# An antibody Fv against RNA polymerase subunit Rpo5

The most distinctive residue of this site was an arginine on one of the target's helices, where light-chain carboxylates and a tyrosine converged in the starting model. The target was DNA-directed RNA polymerase subunit Rpo5, and the binder was an antibody Fv. Nothing here was measured at the bench: every structure and outcome came from a computational prediction.

Target sequence: MTKKFDVLTHDLVPNHILLTEEETQELLKRYSITRGQLPKIKSSDVVVKQIGAKPGDVLKIIRRSLTAGKAVAYRLVID

Starting Fv: VH: QVQLQQSGAELVKPGASVKLSCKASGYTFTSYEYNWVRQRPEQGLEWIGWIYARNGQTQYNEKFKGKATLTTDTSSSTAYMQLSRLTSEDSAVYFCARESAVSGFAYWGQGTLVTVSA VL: DIVMTQSPATLSVTPGDRVSLSCRASQSIDDDLHWYQQKSHESPRLLIKYASELVSGIPSRFSGSGSGSDFTLSINSVEPEDVGVYYCQNDYDDADTFGAGTKLELK

Co-folded model of the target and the binder:
């Protein structure tokens, strides 16, 4: 593998998607969970600040890599 | 209300380039990925690629690398696709769509007809 | 790349028929499969997400089933307004690939 492949294997910055309330409710219904059961992310997190997310918002985080492909996580923003 | 409004039809000559637009409204533009889909006359849907508006990161269908270039302008809440070195095979309707965070393409633009005519 | 294969290519039906449309993935994609309807001169419309979840506002005569690599869209009793092309879409990887579509038409 070359230097180009090494660059491509660096972690891509995950895409953080701010869910609407309707999308949040669809997520919670799909997994039969409550908002409070989601894993958490602090409102002080640099990315949370950059996208303007507030406590109570839910983020979809998409991480893409050569080896693992697409991995999706959800986080509840808290103080 | 989430809306995607696409630019009007294009009539262009072979070898030219065209830049199509997809203006988003009703939500925070930078928080989403925008997809482009080609449909040639009487053909199926072909995924072209997506762009994440916050950082400009893209993923392309290999078939369209070198043909399509995706960009965004956050100040106008607009996603763009430039198609280069046009041939008659590029004559098609081009859709933009927003991938929902929880579901497939829940929101579609109305499509832009591109006609490449010698 | 994951290849999505739809069959049949065309299905001619009479109103009231129960129909099933097939979509097969070249590898397992769990339930990351969406179905779309496209009527003549319109944009595609999302019908079913995650193989079986009916989108709000879609008539209950539509249903989806399957997981892994074999998926089915069913219309319990076809209506004349159901004429159009139906596409499945892989959402398992970054490629977001579509099947070639099944055209539903009236006899």
């Amino acid at each position: 593998m070359t230097k180009k492949f090494d660059v491509l294997t660096h972690d891509l910055v995950p895409n953080h998607i701010l869910l609407t309330e309707e999308e949040t409710q669809e997520l919670l219904k799909r997994y039969s969970i409550t908002r409070g059961q989601l894993p958490k992310i602090k409102s002080s997190d640099v990315v949370v600040k950059q996208i303007g997310a507030k406590p109570g918002d839910v983020l979809k985080i998409i991480r893409r890599s050569l080896t693992a492909g697409k991995a999706v996580a959800y986080r509840l923003v808290i103080d | 209300q989430v809306q995607l409004q696409q630019s009007g039809a294009e009539l262009v000559k072979p070898g030219a380039s065209v830049k199509l637009s997809c203006k988003a409204s009703g939500y925070t533009f930078t928080s989403y990925e925008y997809n482009w889909v080609r449909q040639r006359p009487e053909q199926g849907l072909e995924w072209i690629g997506w762009i994440y508006a916050r950082n400009g990161q893209t993923q392309y269908n290999e078939k369209f690398k070198g043909k399509a270039t995706l960009t965004t302008d956050t100040s106008s809440s607009t996603a763009y696709m430039q198609l280069s070195r046009l041939t008659s095979e590029d004559s098609a309707v081009y859709f933009c769509a927003r991938e929902s965070a929880v579901s497939g393409f829940a929101y579609w633009g109305q499509g832009t007809l591109v006609t490449v005519s010698a | 790349d994951i290849v999505m294969t739809q069959s049949p290519a065309t299905l001619s039906v009479t109103p009231g028929d129960r129909v099933s449309l097939s979509c097969r993935a070249s590898q397992s994609i769990d339930d990351d499969l969406h179905w779309y309807q496209q009527k003549s001169h319109e944009s595609p419309r999302l019908l079913i997400k995650y193989a079986s979840e009916l989108v709000s506002g879609i008539p209950s005569r539509f249903s989806g089933s399957g997981s892994g690599s074999d998926f089915t869209l069913s219309i319990n009793s076809v209506e004349p307004e159901d004429v159009g092309v139906y596409y499945c879409q892989n959402d398992y990887d970054d490629a977001d690939t579509f099947g070639a579509g099944t055209k539903l038409e009236l006899k």

Numbering runs sequentially along each chain, without an antibody scheme. Each design was built on the best one so far, the template, and compared with it.

At the outset, the light chain met target Glu26 and Arg30 on the helical side. Heavy-chain CDR-H1 and CDR-H2 followed the target strand from Asn15 to Leu18, while CDR-H3 reached target Leu19 and Leu27. Acidic residues from both chains paired with target Arg64 and Lys70.

## 1. Heavy-chain S31N

We began in CDR-H1 with S31N, which ranked about level with the template. The serine had rested against target Leu18, whereas the larger asparagine only grazed Ile17 and Leu18. Heavy-chain Val102 also left target Leu27. These losses apparently mattered little, and the template stayed.

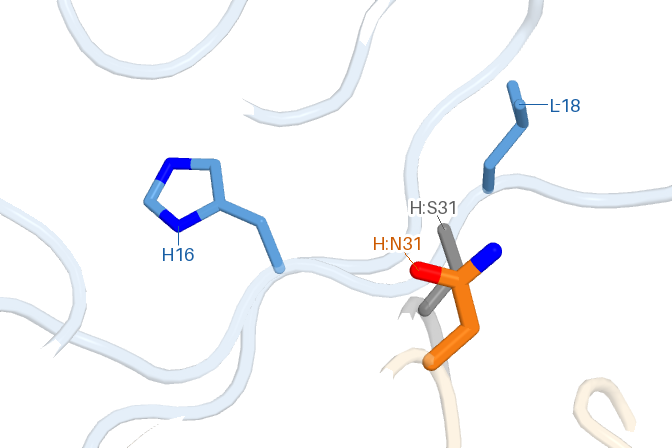
Heavy-chain S31N near target His16 and Leu18, with the old side chain gray, the new one orange and target residues blue. These views use one predicted model apiece and draw its polar contacts as dashes; the description keeps to bonds found in a majority of the models.

## 2. Heavy-chain W50Q

W50Q, in CDR-H2, made no clear predicted difference. The tryptophan had lain against target Arg64, a common pairing of ring and cation. The glutamine variant could not be placed reliably, so contacts did not explain the tie. Tryptophan was kept.

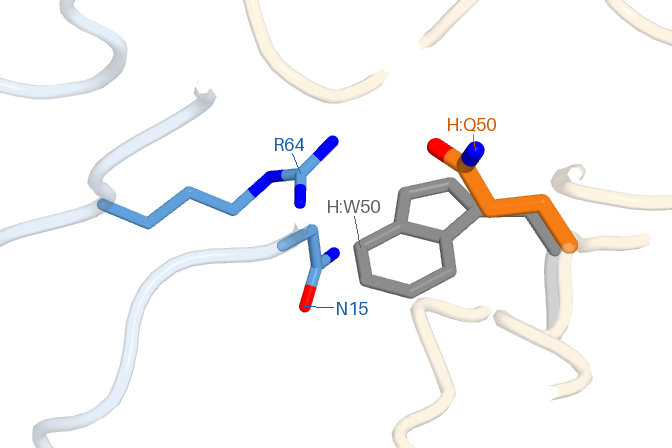
Heavy-chain W50Q with target Asn15 and Arg64.

## 3. Heavy-chain S31D

Back in CDR-H1, S31D was expected to hurt and was dropped. A charge might have been unwelcome where serine had touched the hydrophobic target Leu18, but the modelled pose was too uncertain to confirm that.

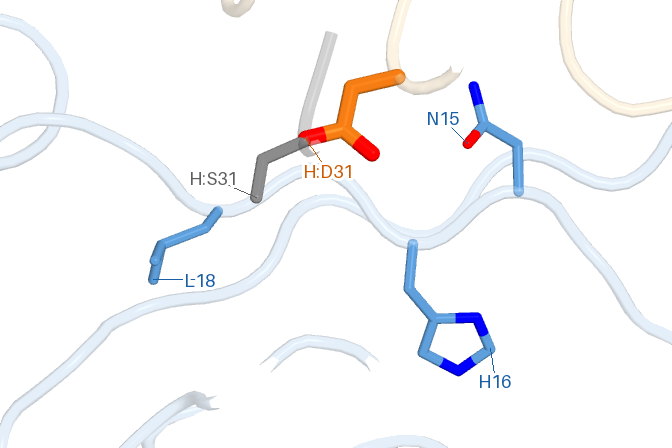
Heavy-chain S31D with target Asn15, His16 and Leu18.

## 4. Light-chain D31A

D31A in CDR-L1 scored about the same as the template and was not adopted. Alanine gave up the salt bridge to target Arg30. Meanwhile, heavy-chain Val102 traded its contact with target Leu27 for a backbone hydrogen bond to Arg30. With other partners around the arginine, this bridge seemed dispensable.

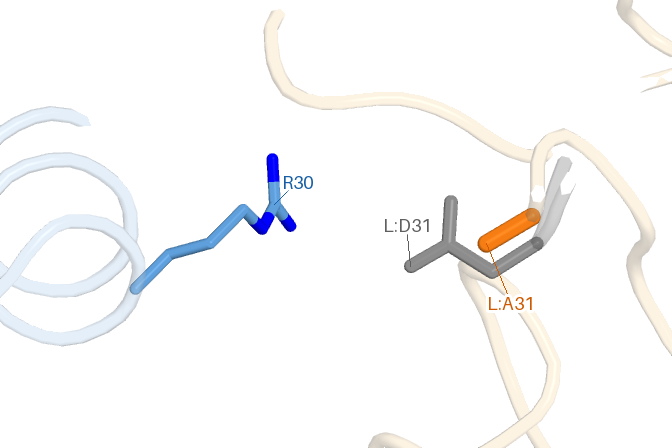
Light-chain D31A with target Arg30.

## 5. Heavy-chain Y52I

Y52I in CDR-H2 brought a predicted loss, so the template stood. The tyrosine had leaned on target Asn15 and hydrogen-bonded to the backbone of His16. Isoleucine offered neither ring nor hydroxyl, a plausible cause, although its own pose remained unsettled.

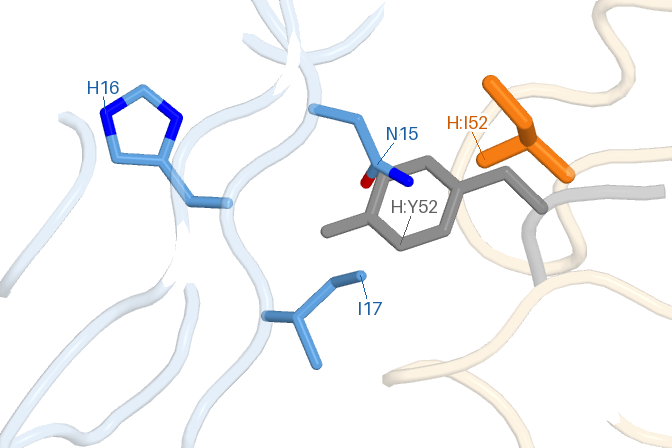
Heavy-chain Y52I with target Asn15, His16 and Ile17.

## 6. Heavy-chain E99S

With E99S in CDR-H3, the Fv was expected to be a stronger binder, and this became the template. The glutamate's salt bridge to target Lys70 disappeared, and serine made no lasting contact.

The pose shifted, however. Heavy-chain Tyr52 took over from heavy-chain Tyr32, packing against target Ile17 and bonding to the backbone of Leu18. Heavy-chain Trp50 settled on target Asn15, while heavy-chain Glu33 lost its bond to that residue. The benefit probably came from this new seating along the strand.

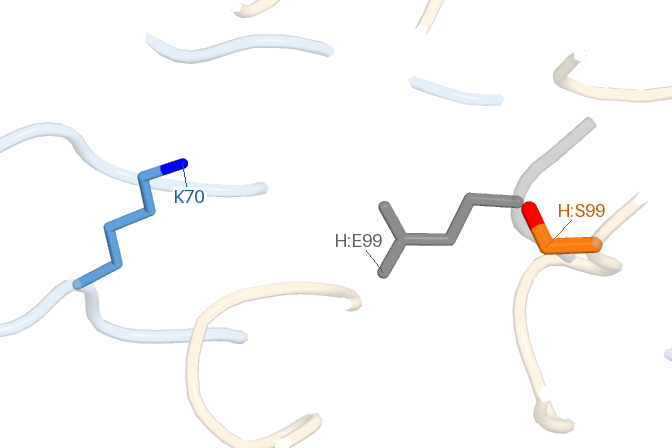
Heavy-chain E99S with target Lys70.

## 7. Light-chain D93G

D93G in CDR-L3 ranked better and was carried forward. The aspartate had lacked a steady partner, and glycine merely brushed target Ala71.

Elsewhere in the light chain, Glu53 regained its salt bridge to target Arg30, Lys49 came close to that like charge, and Tyr50 lost a hydrogen bond to it. Light-chain Asp94 let go of target Lys60 and Ile62. This mixed exchange did not explain the gain, though shedding an unpaired charge or loosening the loop may have contributed.

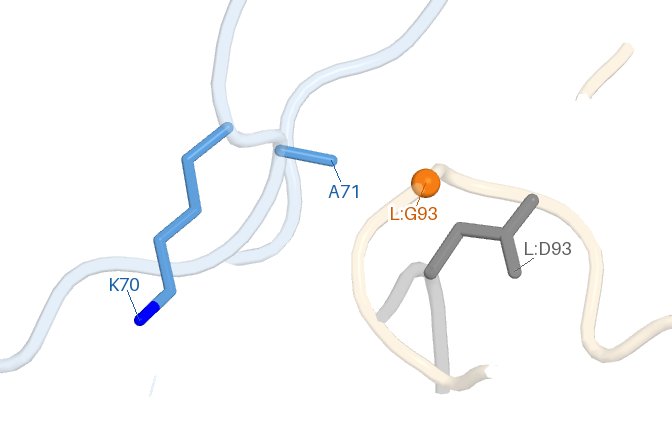
Light-chain D93G with target Lys70 and Ala71.

## 8. Heavy-chain Q57D

The ranking hardly moved with Q57D in CDR-H2. Glutamine had packed against target Asn15 and bonded to the backbone of His16. The shorter aspartate hydrogen-bonded to Asn15 instead, and heavy-chain Gln59 gained a bond to target Arg64. It looked like an even trade, and the template was unchanged.

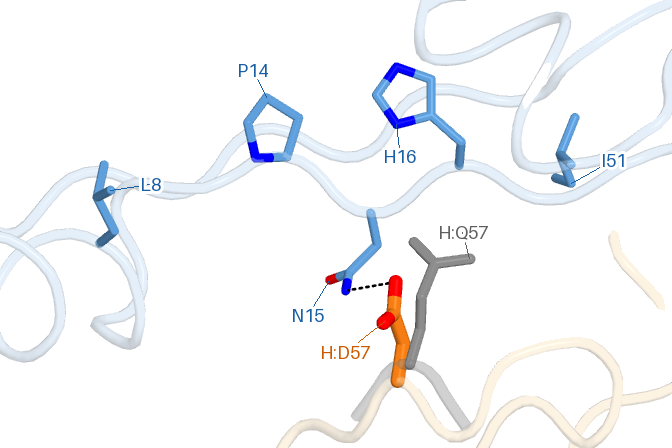
Heavy-chain Q57D with target Leu8, Pro14, Asn15, His16 and Ile51.

## 9. Heavy-chain S31N

Tried again on the current template, S31N scored far below it and was discarded. Serine had only skimmed target Thr20, and asparagine skimmed Ile17, but the whole pose moved. Heavy-chain Trp50 left target Asn15, and heavy-chain Tyr52 and Arg54 lost their bonds to the backbones of target Leu18 and Ile51. A substitution tolerated in the original arrangement apparently did not fit the new one.

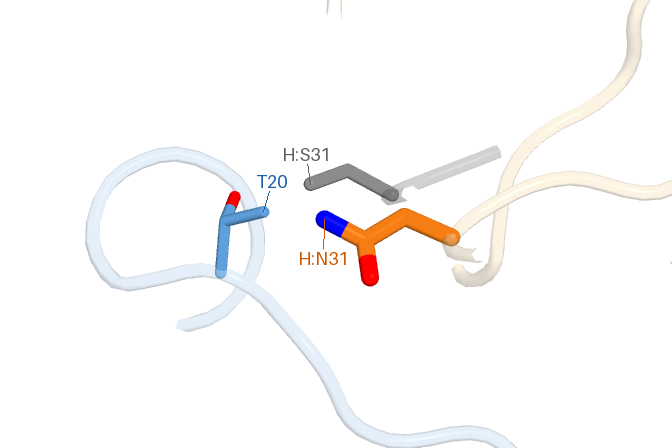
Heavy-chain S31N with target Thr20.

## 10. Heavy-chain E33Q/Q57D

The pair E33Q/Q57D, spanning CDR-H1 and CDR-H2, gave a predicted gain and became the template. Gln33 lay against target Ile17, as the glutamate had, while Asp57 again swapped the glutamine's contacts for a hydrogen bond to target Asn15.

Because Q57D alone had been neutral on the same template, the gain pointed to E33Q, by itself or in combination. A neutral amide should be easier than a carboxylate to bury against isoleucine.

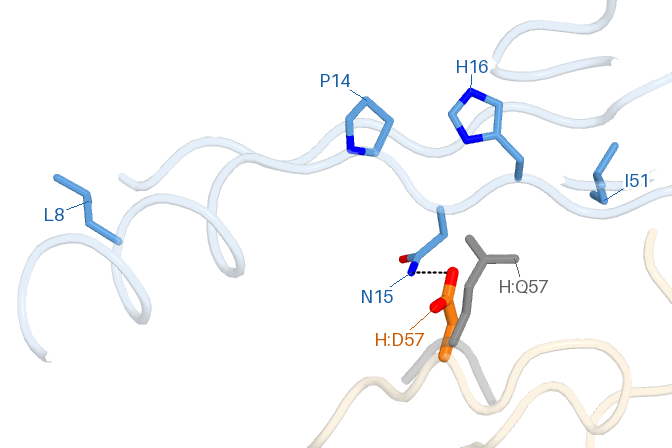
Heavy-chain Q57D with target Leu8, Pro14, Asn15, His16 and Ile51.

## 11. Heavy-chain W50V/D57S

W50V/D57S was expected to be a much weaker binder and went no further. Both original CDR-H2 side chains had held target Asn15, and neither smaller replacement kept a steady contact. The pose slid, breaking heavy-chain contacts with target Ile17 and Leu18 and bringing light-chain Tyr92 onto target Lys70 and Val72. Releasing Asn15 may have unseated the loop, but the two substitutions could not be judged separately.

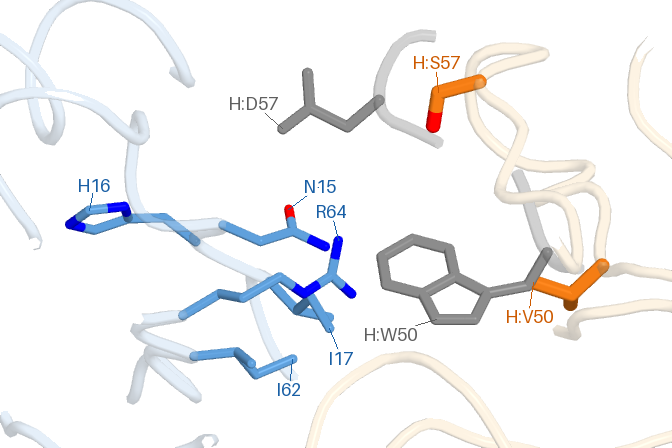
Heavy-chain W50V/D57S with target Asn15, His16, Ile17, Ile62 and Arg64.

## 12. Heavy-chain R54N

R54N in CDR-H2 produced a large predicted loss, and arginine stayed. Its long side chain had lain across target Leu18 and Ile51 and bonded to the Ile51 backbone. Asparagine, presumably too short for that job, touched target Thr20 instead. Heavy-chain Gln33 and Tyr52 also lost contacts with the strand, and new light-chain contacts with target Arg30, Lys70 and Ala71 did not compensate.

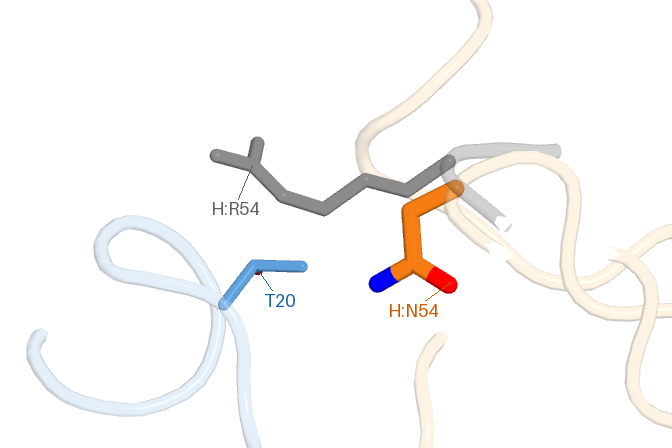
Heavy-chain R54N with target Thr20, the old binder laid onto the new pose.

## 13. Heavy-chain Q33I

Q33I ranked alongside the template, which kept its glutamine. Isoleucine preserved the packing against target Ile17, and heavy-chain Val102 picked up target Leu19. This CDR-H1 position thus seemed to accept an uncharged side chain, whether polar or hydrophobic.

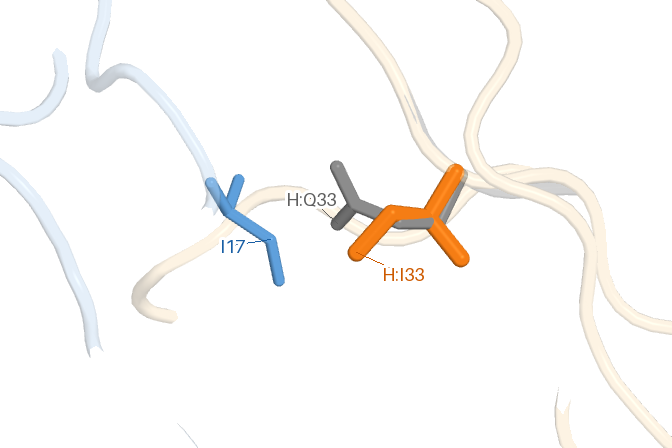
Heavy-chain Q33I with target Ile17.

## 14. Heavy-chain Y52H

Y52H ranked far worse and was set aside. Tyrosine had tied CDR-H2 to target Ile17 and the Leu18 backbone, whereas histidine packed and hydrogen-bonded at target Glu23 in a displaced pose. Heavy-chain Ser31 found target Thr20 and Glu22, but contacts with Asn15, Ile17 and Ile51 were lost. The smaller ring probably could not span the distance to the backbone.

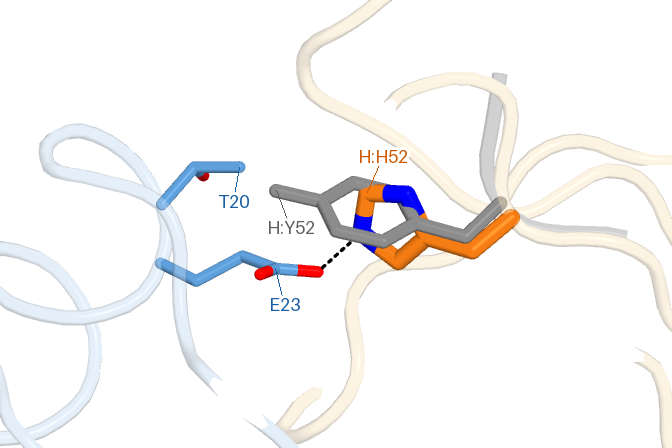
Heavy-chain Y52H with target Thr20 and Glu23, the old binder laid onto the new pose.

## 15. Heavy-chain S103R

In CDR-H3, S103R was expected to hurt, and it was not retained. Serine had sat lightly beside target Glu26, but the arginine ended up near target Lys60 and Lys70, where repulsion was a likely cost. Heavy-chain Val102 lost its backbone bond to target Arg30, and light-chain Asp94 its salt bridge to target Arg64.

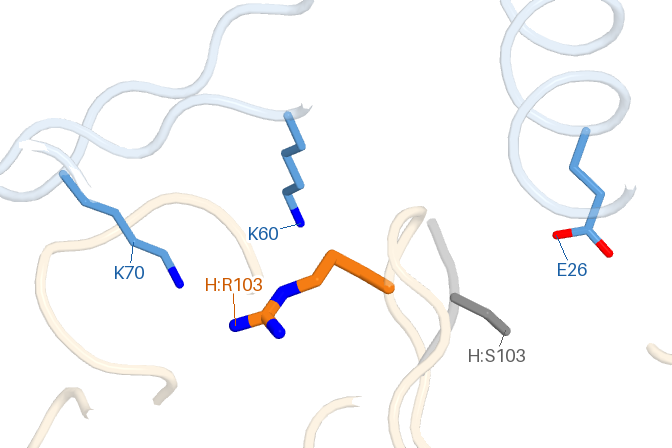
Heavy-chain S103R with target Glu26, Lys60 and Lys70.

## 16. Heavy-chain Y52F

Y52F scored far below the template, which remained in place. Phenylalanine kept the ring that had met target Ile17 but lacked the hydroxyl to bond with the Leu18 backbone. No dependable pose emerged. Taken with isoleucine and histidine, this suggested that the position needed both the ring and a polar tip at tyrosine's reach.

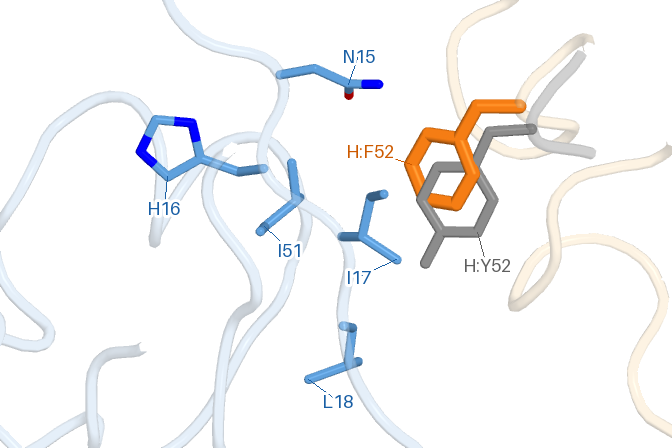
Heavy-chain Y52F with target Asn15, His16, Ile17, Leu18 and Ile51.

## 17. Heavy-chain R54Y

A large predicted loss followed R54Y, so it too was left behind. The variant's placement was uncertain, leaving its contacts unknown. Like asparagine, the rigid tyrosine probably could not copy arginine's combination of a flexible stem over target Leu18 and Ile51 and a donor reaching the Ile51 backbone.

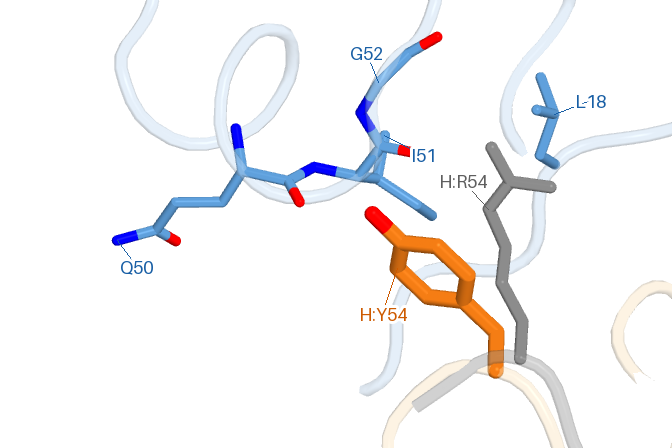
Heavy-chain R54Y with target Leu18, Gln50, Ile51 and Gly52, the variant laid onto the earlier design's pose.

## 18. Heavy-chain A53P

A53P in CDR-H2 was expected to help, and it became the template. Neither alanine nor proline made steady contact with the target, but their heavy-chain neighbors gained some. Tyr52 packed against target His16, Asn55 bonded to the His16 backbone, and Asp57 packed against target Asn15. Proline restricts the backbone and may have held the loop in a shape suited to the strand.

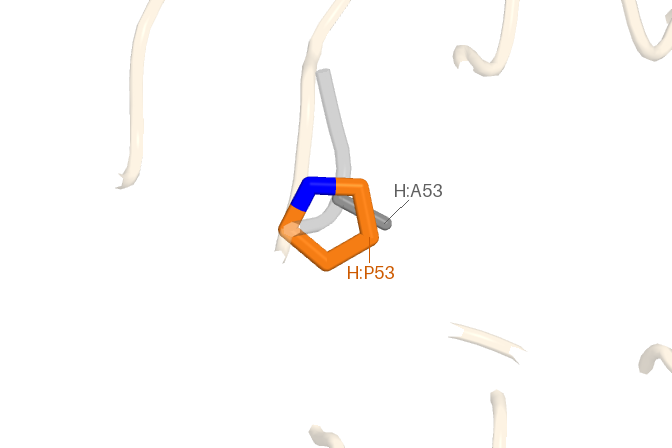
Heavy-chain A53P, with no target residue close enough to be drawn.

## What this target wants from a binder

Design 18 was the best overall, carrying heavy-chain E33Q/A53P/Q57D/E99S and light-chain D93G. It ranked far better than the starting Fv, and its interface was predicted with confidence.

Final Fv: VH: QVQLQQSGAELVKPGASVKLSCKASGYTFTSYQYNWVRQRPEQGLEWIGWIYPRNGDTQYNEKFKGKATLTTDTSSSTAYMQLSRLTSEDSAVYFCARSSAVSGFAYWGQGTLVTVSA VL: DIVMTQSPATLSVTPGDRVSLSCRASQSIDDDLHWYQQKSHESPRLLIKYASELVSGIPSRFSGSGSGSDFTLSINSVEPEDVGVYYCQNDYGDADTFGAGTKLELK

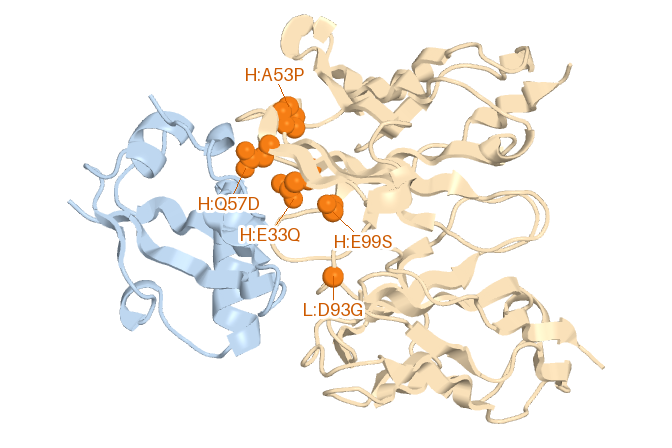
The final complex, with the target pale blue, the binder pale orange and side chains that differ from the start as orange spheres.

Above all, the predictions favored a close fit between CDR-H2 and the target strand from Asn15 to Leu18. In the heavy chain, that meant tyrosine at 52 and arginine at 54, each combining packing with a hydrogen bond to target backbone, and proline between them. Heavy-chain Trp50 and Asp57 held target Asn15, and an uncharged residue at heavy-chain 33 suited target Ile17.

On the helical side, the final model placed the small hydrophobic heavy-chain Ala101 and Val102 against target Leu19, with the valine also reaching Leu27. Light-chain Lys49, Glu53 and Asp94 supplied opposite charges to target Glu26, Arg30 and Arg64, respectively, and light-chain Tyr50 lay against Arg30. Yet not every charge earned its place: serine at heavy-chain 99 and glycine at light-chain 93 were both preferred to acids.

The predictions argued against replacing heavy-chain Tyr52 or Arg54, shrinking heavy-chain 50 and 57 together, enlarging heavy-chain Ser31 in the shifted pose, or putting a positive charge near target Lys60 and Lys70.